Minibinder variants against a Shewanella periplasmic protein

A tryptophan on a beta strand marked the site where a 66-residue helical minibinder was modelled against a periplasmic protein from Shewanella. All structures and binding effects described here were computed, and none was measured.

Target sequence: MSFINIIRTLFAFSVLFCSAASAYENPIVVSYAVQPINKFNQQLGQAQQESLKWTQAPESISAHYSGDNFTLARIKNFEGKVVTYSVSQQNSKHPKMLLILSMEKQKGLWSVDAAKLTWQCKNGLHFGTDRC

Starting binder: MLRKLREFLEENAELFEESGGERALRRVVEFFYRNYGISEEEVFEFLRSMGPEMIEFVINVALAAA

The target's Trp119 met binder Phe31 from helix 2 and Val61 from helix 4. Also on helix 4, Met54 and Phe57 lay against target Tyr65, Leu99 and Leu117, while helix 3 ran past target Asn69 and Lys93. Each round made one or more replacements in the current lead, the best binder up to that point, and was judged against it.

Round 1 made p.Glu53Ala in helix 4, and predicted affinity rose sharply. The glutamate had rested against target Phe40 and Tyr65 and hydrogen-bonded to Gln43. Alanine gave up that bond but kept both aromatic contacts, and binder Met54 gained a backbone hydrogen bond with target Tyr65. A small nonpolar group probably suited these rings better than a partly buried charge. The variant became the current lead.

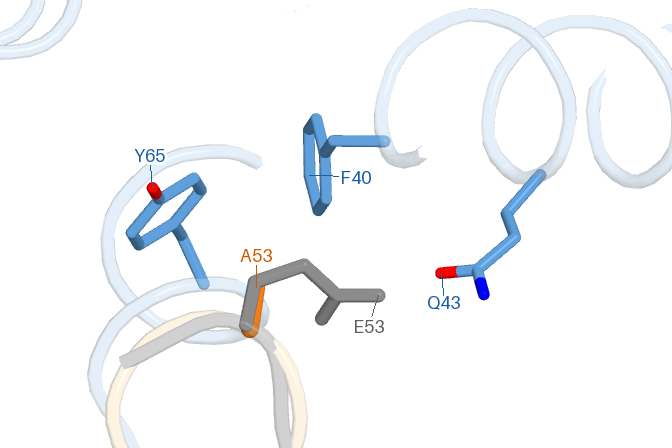
The p.Glu53Ala replacement, with the old side chain in gray, the new one in orange, and target Phe40, Gln43 and Tyr65 in blue. The close-ups each come from a single predicted structure, whose polar contacts are dashed; the text goes by what most predictions agree on, which may be fewer bonds.

Round 2 paired p.Phe57Gln with p.Ala66Tyr, and predicted affinity fell steeply. Binder Phe57 had covered target Ala33 to Gln35, Tyr65, Leu99 and Ala115 to Leu117, whereas the binder's terminal Ala66 only grazed target Arg131. The variant could not be placed reliably on the target. A polar amide on that largely hydrophobic surface seemed the likelier cause, though the replacements were not separated.

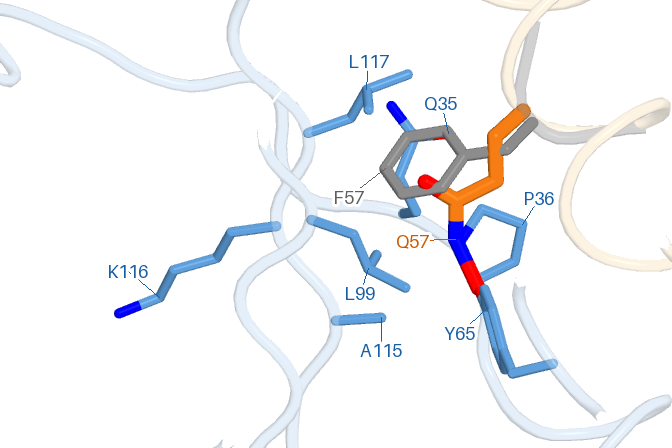
The p.Phe57Gln replacement among target Gln35, Tyr65, Leu99 and Leu117.

With p.Arg27Ala and p.Tyr36Glu in round 3, predicted affinity rose. Both lay in helix 2, where position 27 made no lasting target contact in either form. Binder Tyr36 had touched target Pro95, Gln120 and Cys121, while glutamate instead formed a salt bridge with target Lys122. Binder Glu30 and Phe31 also gained contacts around target Arg131, although a few were lost elsewhere. The charge pair may have helped, but neither replacement was tested alone. Both were carried forward.

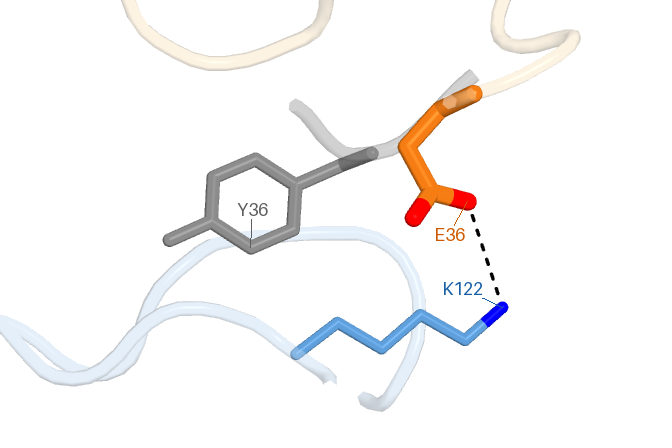
The p.Tyr36Glu replacement beside target Lys122, with the old binder laid onto the new pose.

Round 4 tried p.Glu36Tyr and p.Ala65Ser; predicted affinity fell. The restored tyrosine hydrogen-bonded to the backbone of target Gln120, and binder Ser65 in helix 4 made a backbone hydrogen bond to target Arg131. However, the bridge to target Lys122 disappeared, as did the new contacts of binder Glu30 and Phe31. In this background the exchange appeared unfavorable, and the current lead kept Glu36.

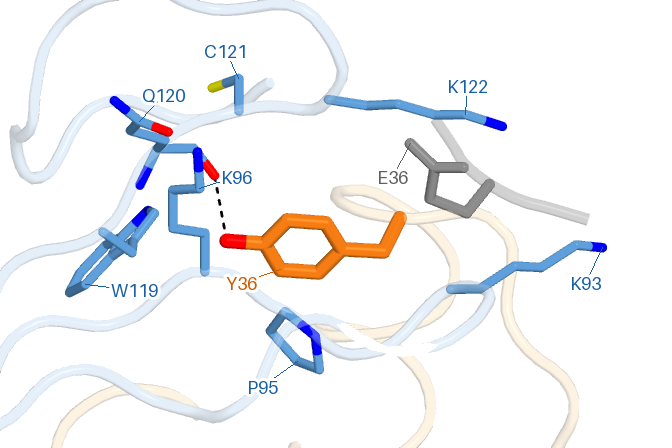
The p.Glu36Tyr replacement near target Pro95, Gln120 and Lys122, with the old binder superposed on the new pose.

Round 5 combined p.Leu15Met, p.Phe31Met, p.Phe32Asn and p.Ala53Lys, giving a large fall in predicted affinity. No dependable model of the complex emerged. Both phenylalanines of helix 2 had leaned on target Trp119, and binder Phe32 also on target Pro95 and Met97, while binder Leu15 only brushed target Lys39. Lost aromatic packing, or a long charged lysine against target Phe40 and Tyr65, could each have been responsible.

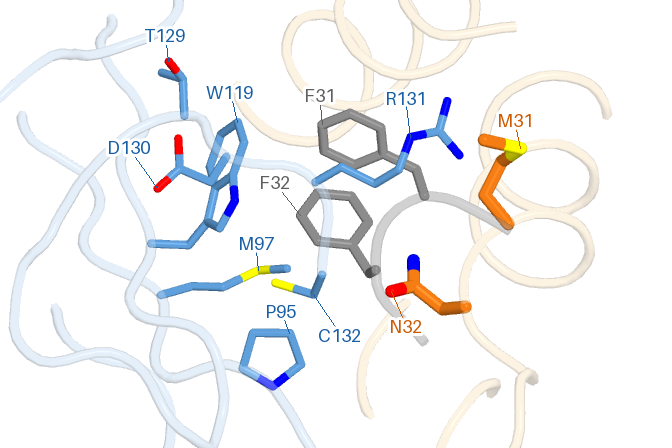
The p.Phe31Met and p.Phe32Asn replacements near target Pro95, Met97 and Trp119, overlaid on the earlier pose.

In round 6, after p.Glu14Asp, p.Glu36Arg, p.Met54Ile and p.Phe57Met, predicted affinity fell far below that of the current lead. The binding mode became uncertain. Binder Met54 had reached among target Tyr65, Phe70, Leu99 and Leu117, where branched isoleucine might fit poorly, and methionine at 57 lacked the broad face of a ring. Arginine also reversed the charge facing target Lys122, while binder Glu14 had been peripheral. No single cause could be assigned.

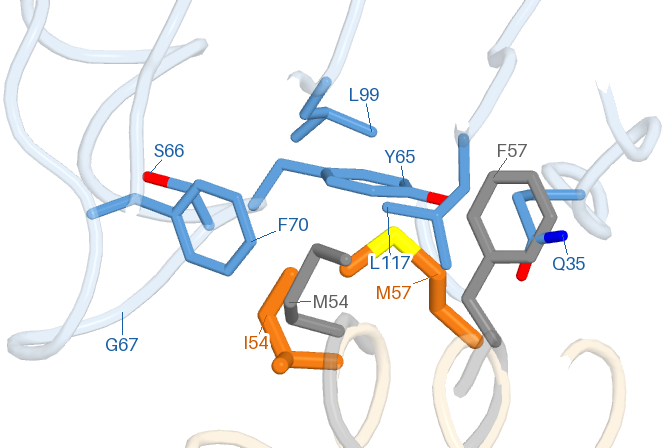
The p.Phe57Met and p.Met54Ile replacements against target Tyr65, Phe70, Leu99 and Leu117.

Round 7 introduced p.Phe31Trp, p.Phe32Tyr, p.Arg34His and p.Glu42Ala. Predicted affinity fell heavily. Binder Trp31 kept target Trp119 but lost the target's tail, Asp130 to Cys132, and binder Tyr32 met target His94 and Pro95 but no longer Met97 or Trp119. Histidine removed a like-charge approach to target Arg131, while alanine gave up a salt bridge to target Lys93. The larger, more polar rings may have seated helix 2 poorly, though the lost bridge could have contributed.

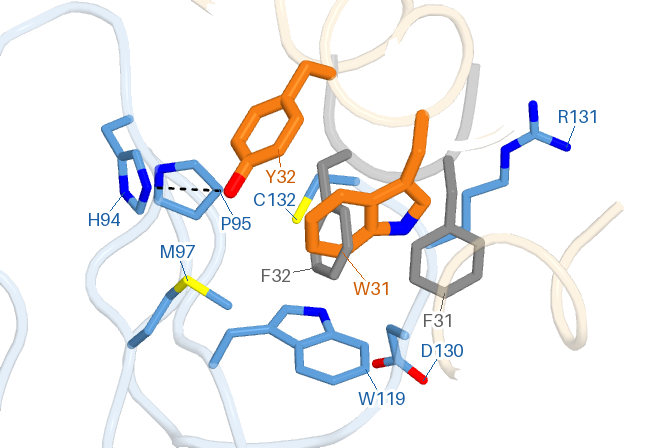
The p.Phe31Trp and p.Phe32Tyr replacements with target His94, Pro95, Met97, Trp119 and Arg131.

Round 8 brought p.Glu17Asp, p.Ser49Asn, p.Met50Tyr and p.Phe57Trp, and predicted affinity fell sharply, leaving no trustworthy pose. Binder Ser49 had hydrogen-bonded with target Asp68 and Asn69, binder Met50 had touched target Phe70, and position 17 had no regular partner. Tryptophan may have been too bulky for the space phenylalanine filled, but the enlargements at 49 and 50 were also plausible causes.

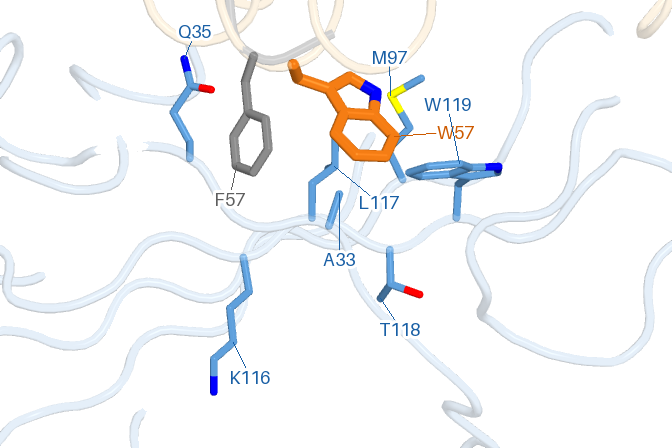
The p.Phe57Trp replacement near target Ala33, Gln35, Leu117 and Trp119, overlaid on the earlier pose.

Round 9 tested p.Ile38Met alone, and predicted affinity fell. In the loop after helix 2, methionine settled against target Lys93 and His94, which isoleucine had scarcely reached. Some contacts formed elsewhere, but binder Glu30 and Phe31 lost theirs around target Arg131. That shift may have outweighed the added packing in this background.

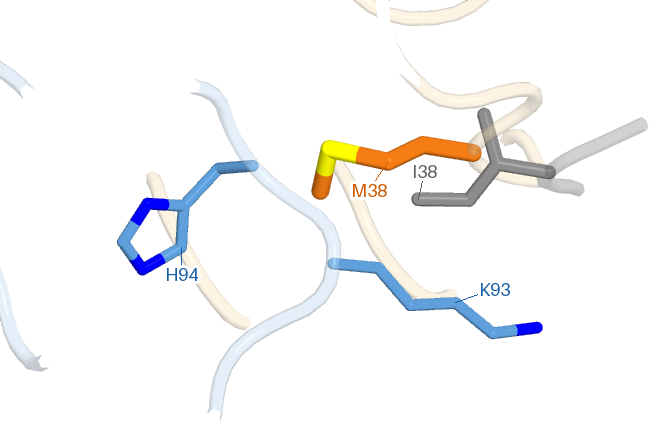
The p.Ile38Met replacement beside target Lys93 and His94.

The replacements in round 10 were p.Tyr33His, p.Ala53Gly, p.Met54Glu and p.Glu56Arg, and the fall in predicted affinity was large. The binder's position was unresolved. Glutamate put a charge where methionine had met target Phe70 and Leu99, and arginine could not keep the salt bridge to target Lys39. Glycine tends to loosen helices, and binder Tyr33 had hydrogen-bonded to target His94, so any of the four could have mattered.

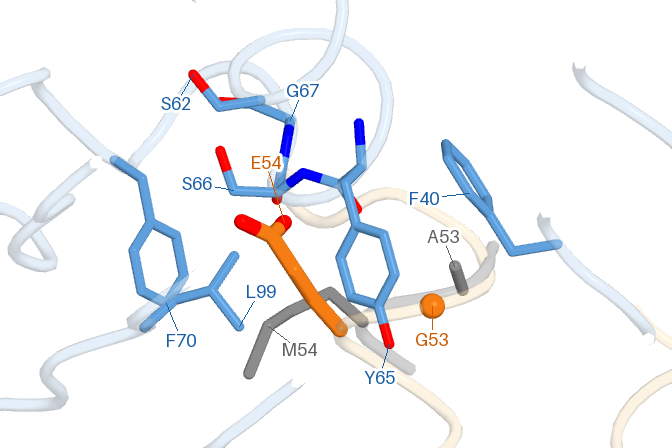
The p.Met54Glu and p.Ala53Gly replacements near target Phe40, Tyr65, Phe70 and Leu99, overlaid on the earlier pose.

Round 11 made only p.Phe57Ile. Predicted affinity fell steeply, and no reliable complex was obtained. This isolated the importance of position 57. Hydrophobicity alone appeared insufficient, probably because a short, branched side chain could not span the surface from target Gln35 to Tyr65 and Leu117 as the flat ring had.

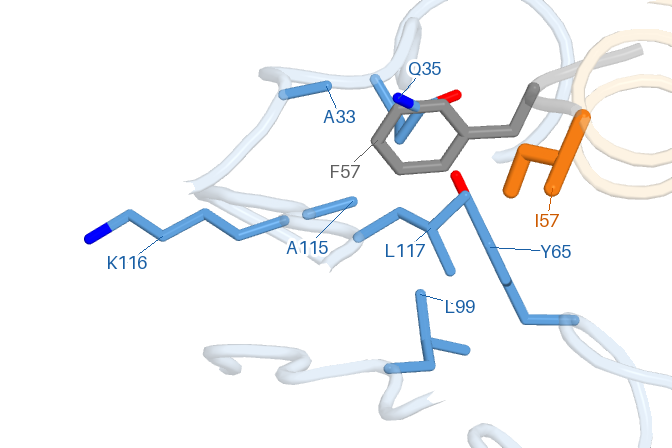
The p.Phe57Ile replacement among target Gln35, Tyr65, Leu99 and Leu117.

In round 12, p.Ala65Ser left predicted affinity about level, and the current lead stood. Alanine had only skimmed target Arg131, and serine found no stable partner. This suggested that the fall in round 4 had come mainly from the replacement at position 36.

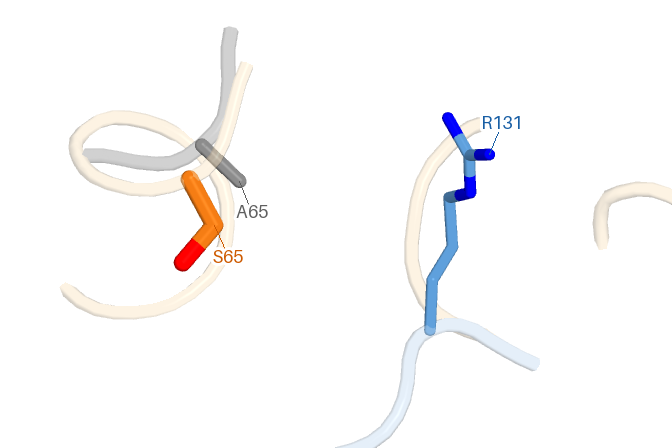
The p.Ala65Ser replacement near target Arg131.

When round 13 joined p.Phe32Asn to p.Phe57Leu, predicted affinity fell a long way. The variant had no convincing placement. Asparagine removed the ring that had met target Pro95, Met97 and Trp119, and leucine offered less surface to the patch around target Leu99. Packing probably suffered on helices 2 and 4, in unknown shares.

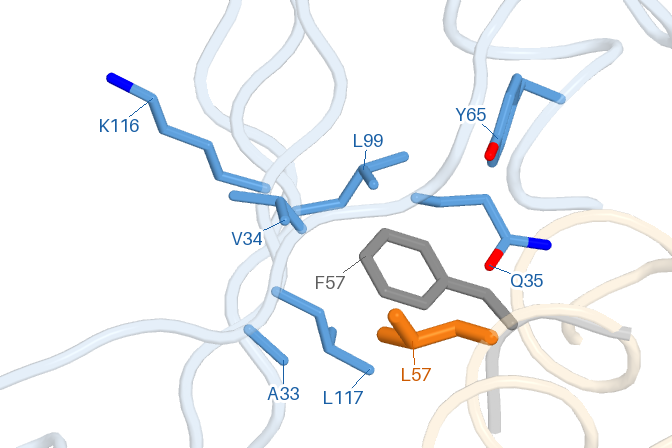
The p.Phe57Leu replacement near target Val34, Tyr65, Leu99 and Leu117, overlaid on the earlier pose.

Round 14 made p.Phe46Asn in helix 3, with essentially no change in predicted affinity. Phenylalanine had lain against target Asn69, His94 and Met97, whereas asparagine made only glancing contact with target Ser92 to His94. The contacts did not explain why this ring was dispensable. The replacement was not kept.

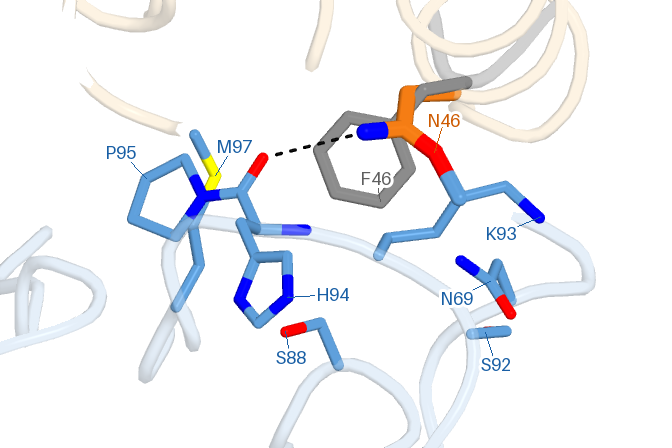
The p.Phe46Asn replacement with target Asn69, Ser92, His94 and Met97.

With p.Met54Glu alone in round 15, predicted affinity fell sharply. The binder could no longer be positioned with confidence. Methionine had nestled among target Tyr65, Ser66, Phe70, Leu99 and Leu117, where a carboxylate would presumably shed water without finding a positive partner. This replacement was therefore enough by itself to produce a fall like that of round 10.

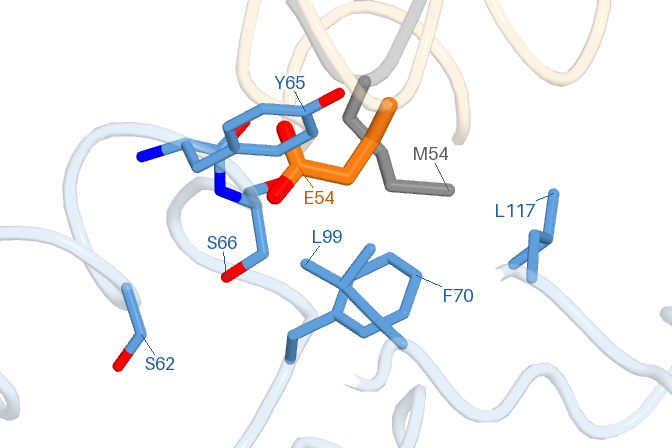
The p.Met54Glu replacement among target Tyr65, Phe70, Leu99 and Leu117, overlaid on the earlier pose.

Round 16 applied p.Phe46Met, p.Ser49Arg, p.Ala53Glu and p.Phe57Glu, and predicted affinity fell greatly, with no settled binding mode. The glutamates put charge where helix 4 had met target Phe40, Tyr65 and Leu117, a likely penalty given rounds 1 and 11. The helix 3 replacements beside target Asn69 may have added to it.

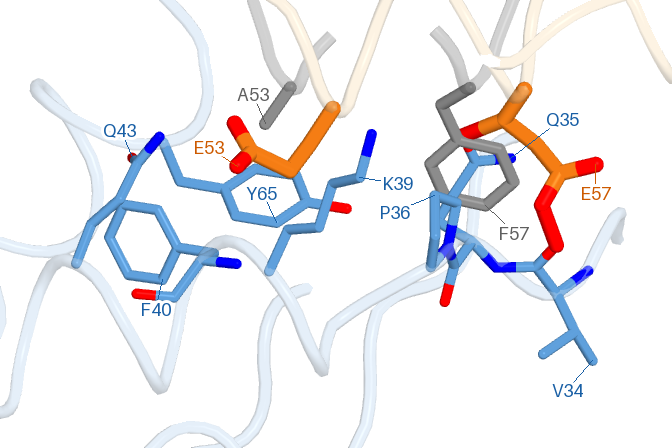
The p.Phe57Glu and p.Ala53Glu replacements with target Gln35, Lys39, Phe40 and Tyr65.

Round 17 combined p.Leu2Ser, p.Glu36Tyr, p.Ile38Met and p.Glu42Gln, and predicted affinity rose. Binder Tyr36 traded the bridge to target Lys122 for packing against target Pro95 and Gln120 and a hydrogen bond to the latter's backbone. Binder Met38 now also met Pro95, glutamine gave up the bridge to target Lys93, and position 2 stayed out of contact. Since Tyr36 and Met38 had each accompanied a fall before, their effects apparently depended on context, perhaps on joint packing around Pro95. None of the four could be credited alone, and all were kept.

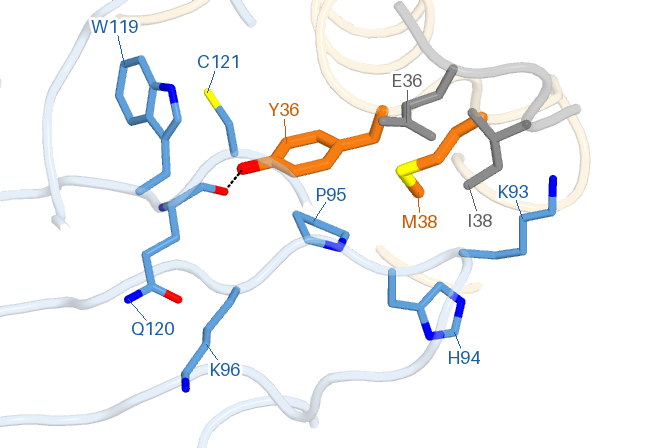
The p.Glu36Tyr and p.Ile38Met replacements near target Lys93, Pro95 and Gln120, with the old binder laid onto the new pose.

This variant was the best overall, with predicted affinity far above the start. It carried p.Leu2Ser, p.Arg27Ala, p.Ile38Met, p.Glu42Gln and p.Glu53Ala, with position 36 back at tyrosine, and its interface was modelled with confidence.

Final binder: MSRKLREFLEENAELFEESGGERALRAVVEFFYRNYGMSEEQVFEFLRSMGPAMIEFVINVALAAA

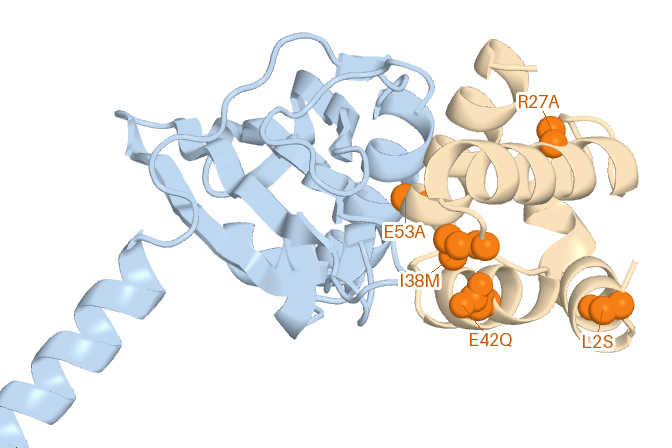
The final complex, with the target in pale blue, the binder in pale orange and side chains that differ from the start as orange spheres.

The predictions favored a binder anchored by a nonpolar face on helix 4, with Phe57 and Met54 against target Tyr65, Leu99 and Leu117, and a small, uncharged Ala53 against target Phe40 and Tyr65. Single replacements argued against glutamate at 53 or 54 and isoleucine at 57, and every variant lacking Phe57 fared far worse. On helix 2, they favored keeping Phe31 and Phe32 against target Trp119, Pro95 and Met97, although that evidence came only from combined replacements.

The edges allowed more choice. Binder position 46 tolerated asparagine and position 65 serine, while position 36 could carry either glutamate facing target Lys122 or tyrosine facing target Pro95, the latter favored only alongside Ser2, Met38 and Gln42. What the predictions most consistently disfavored was putting charge on the hydrophobic face of helix 4 or changing the size and shape of its central ring.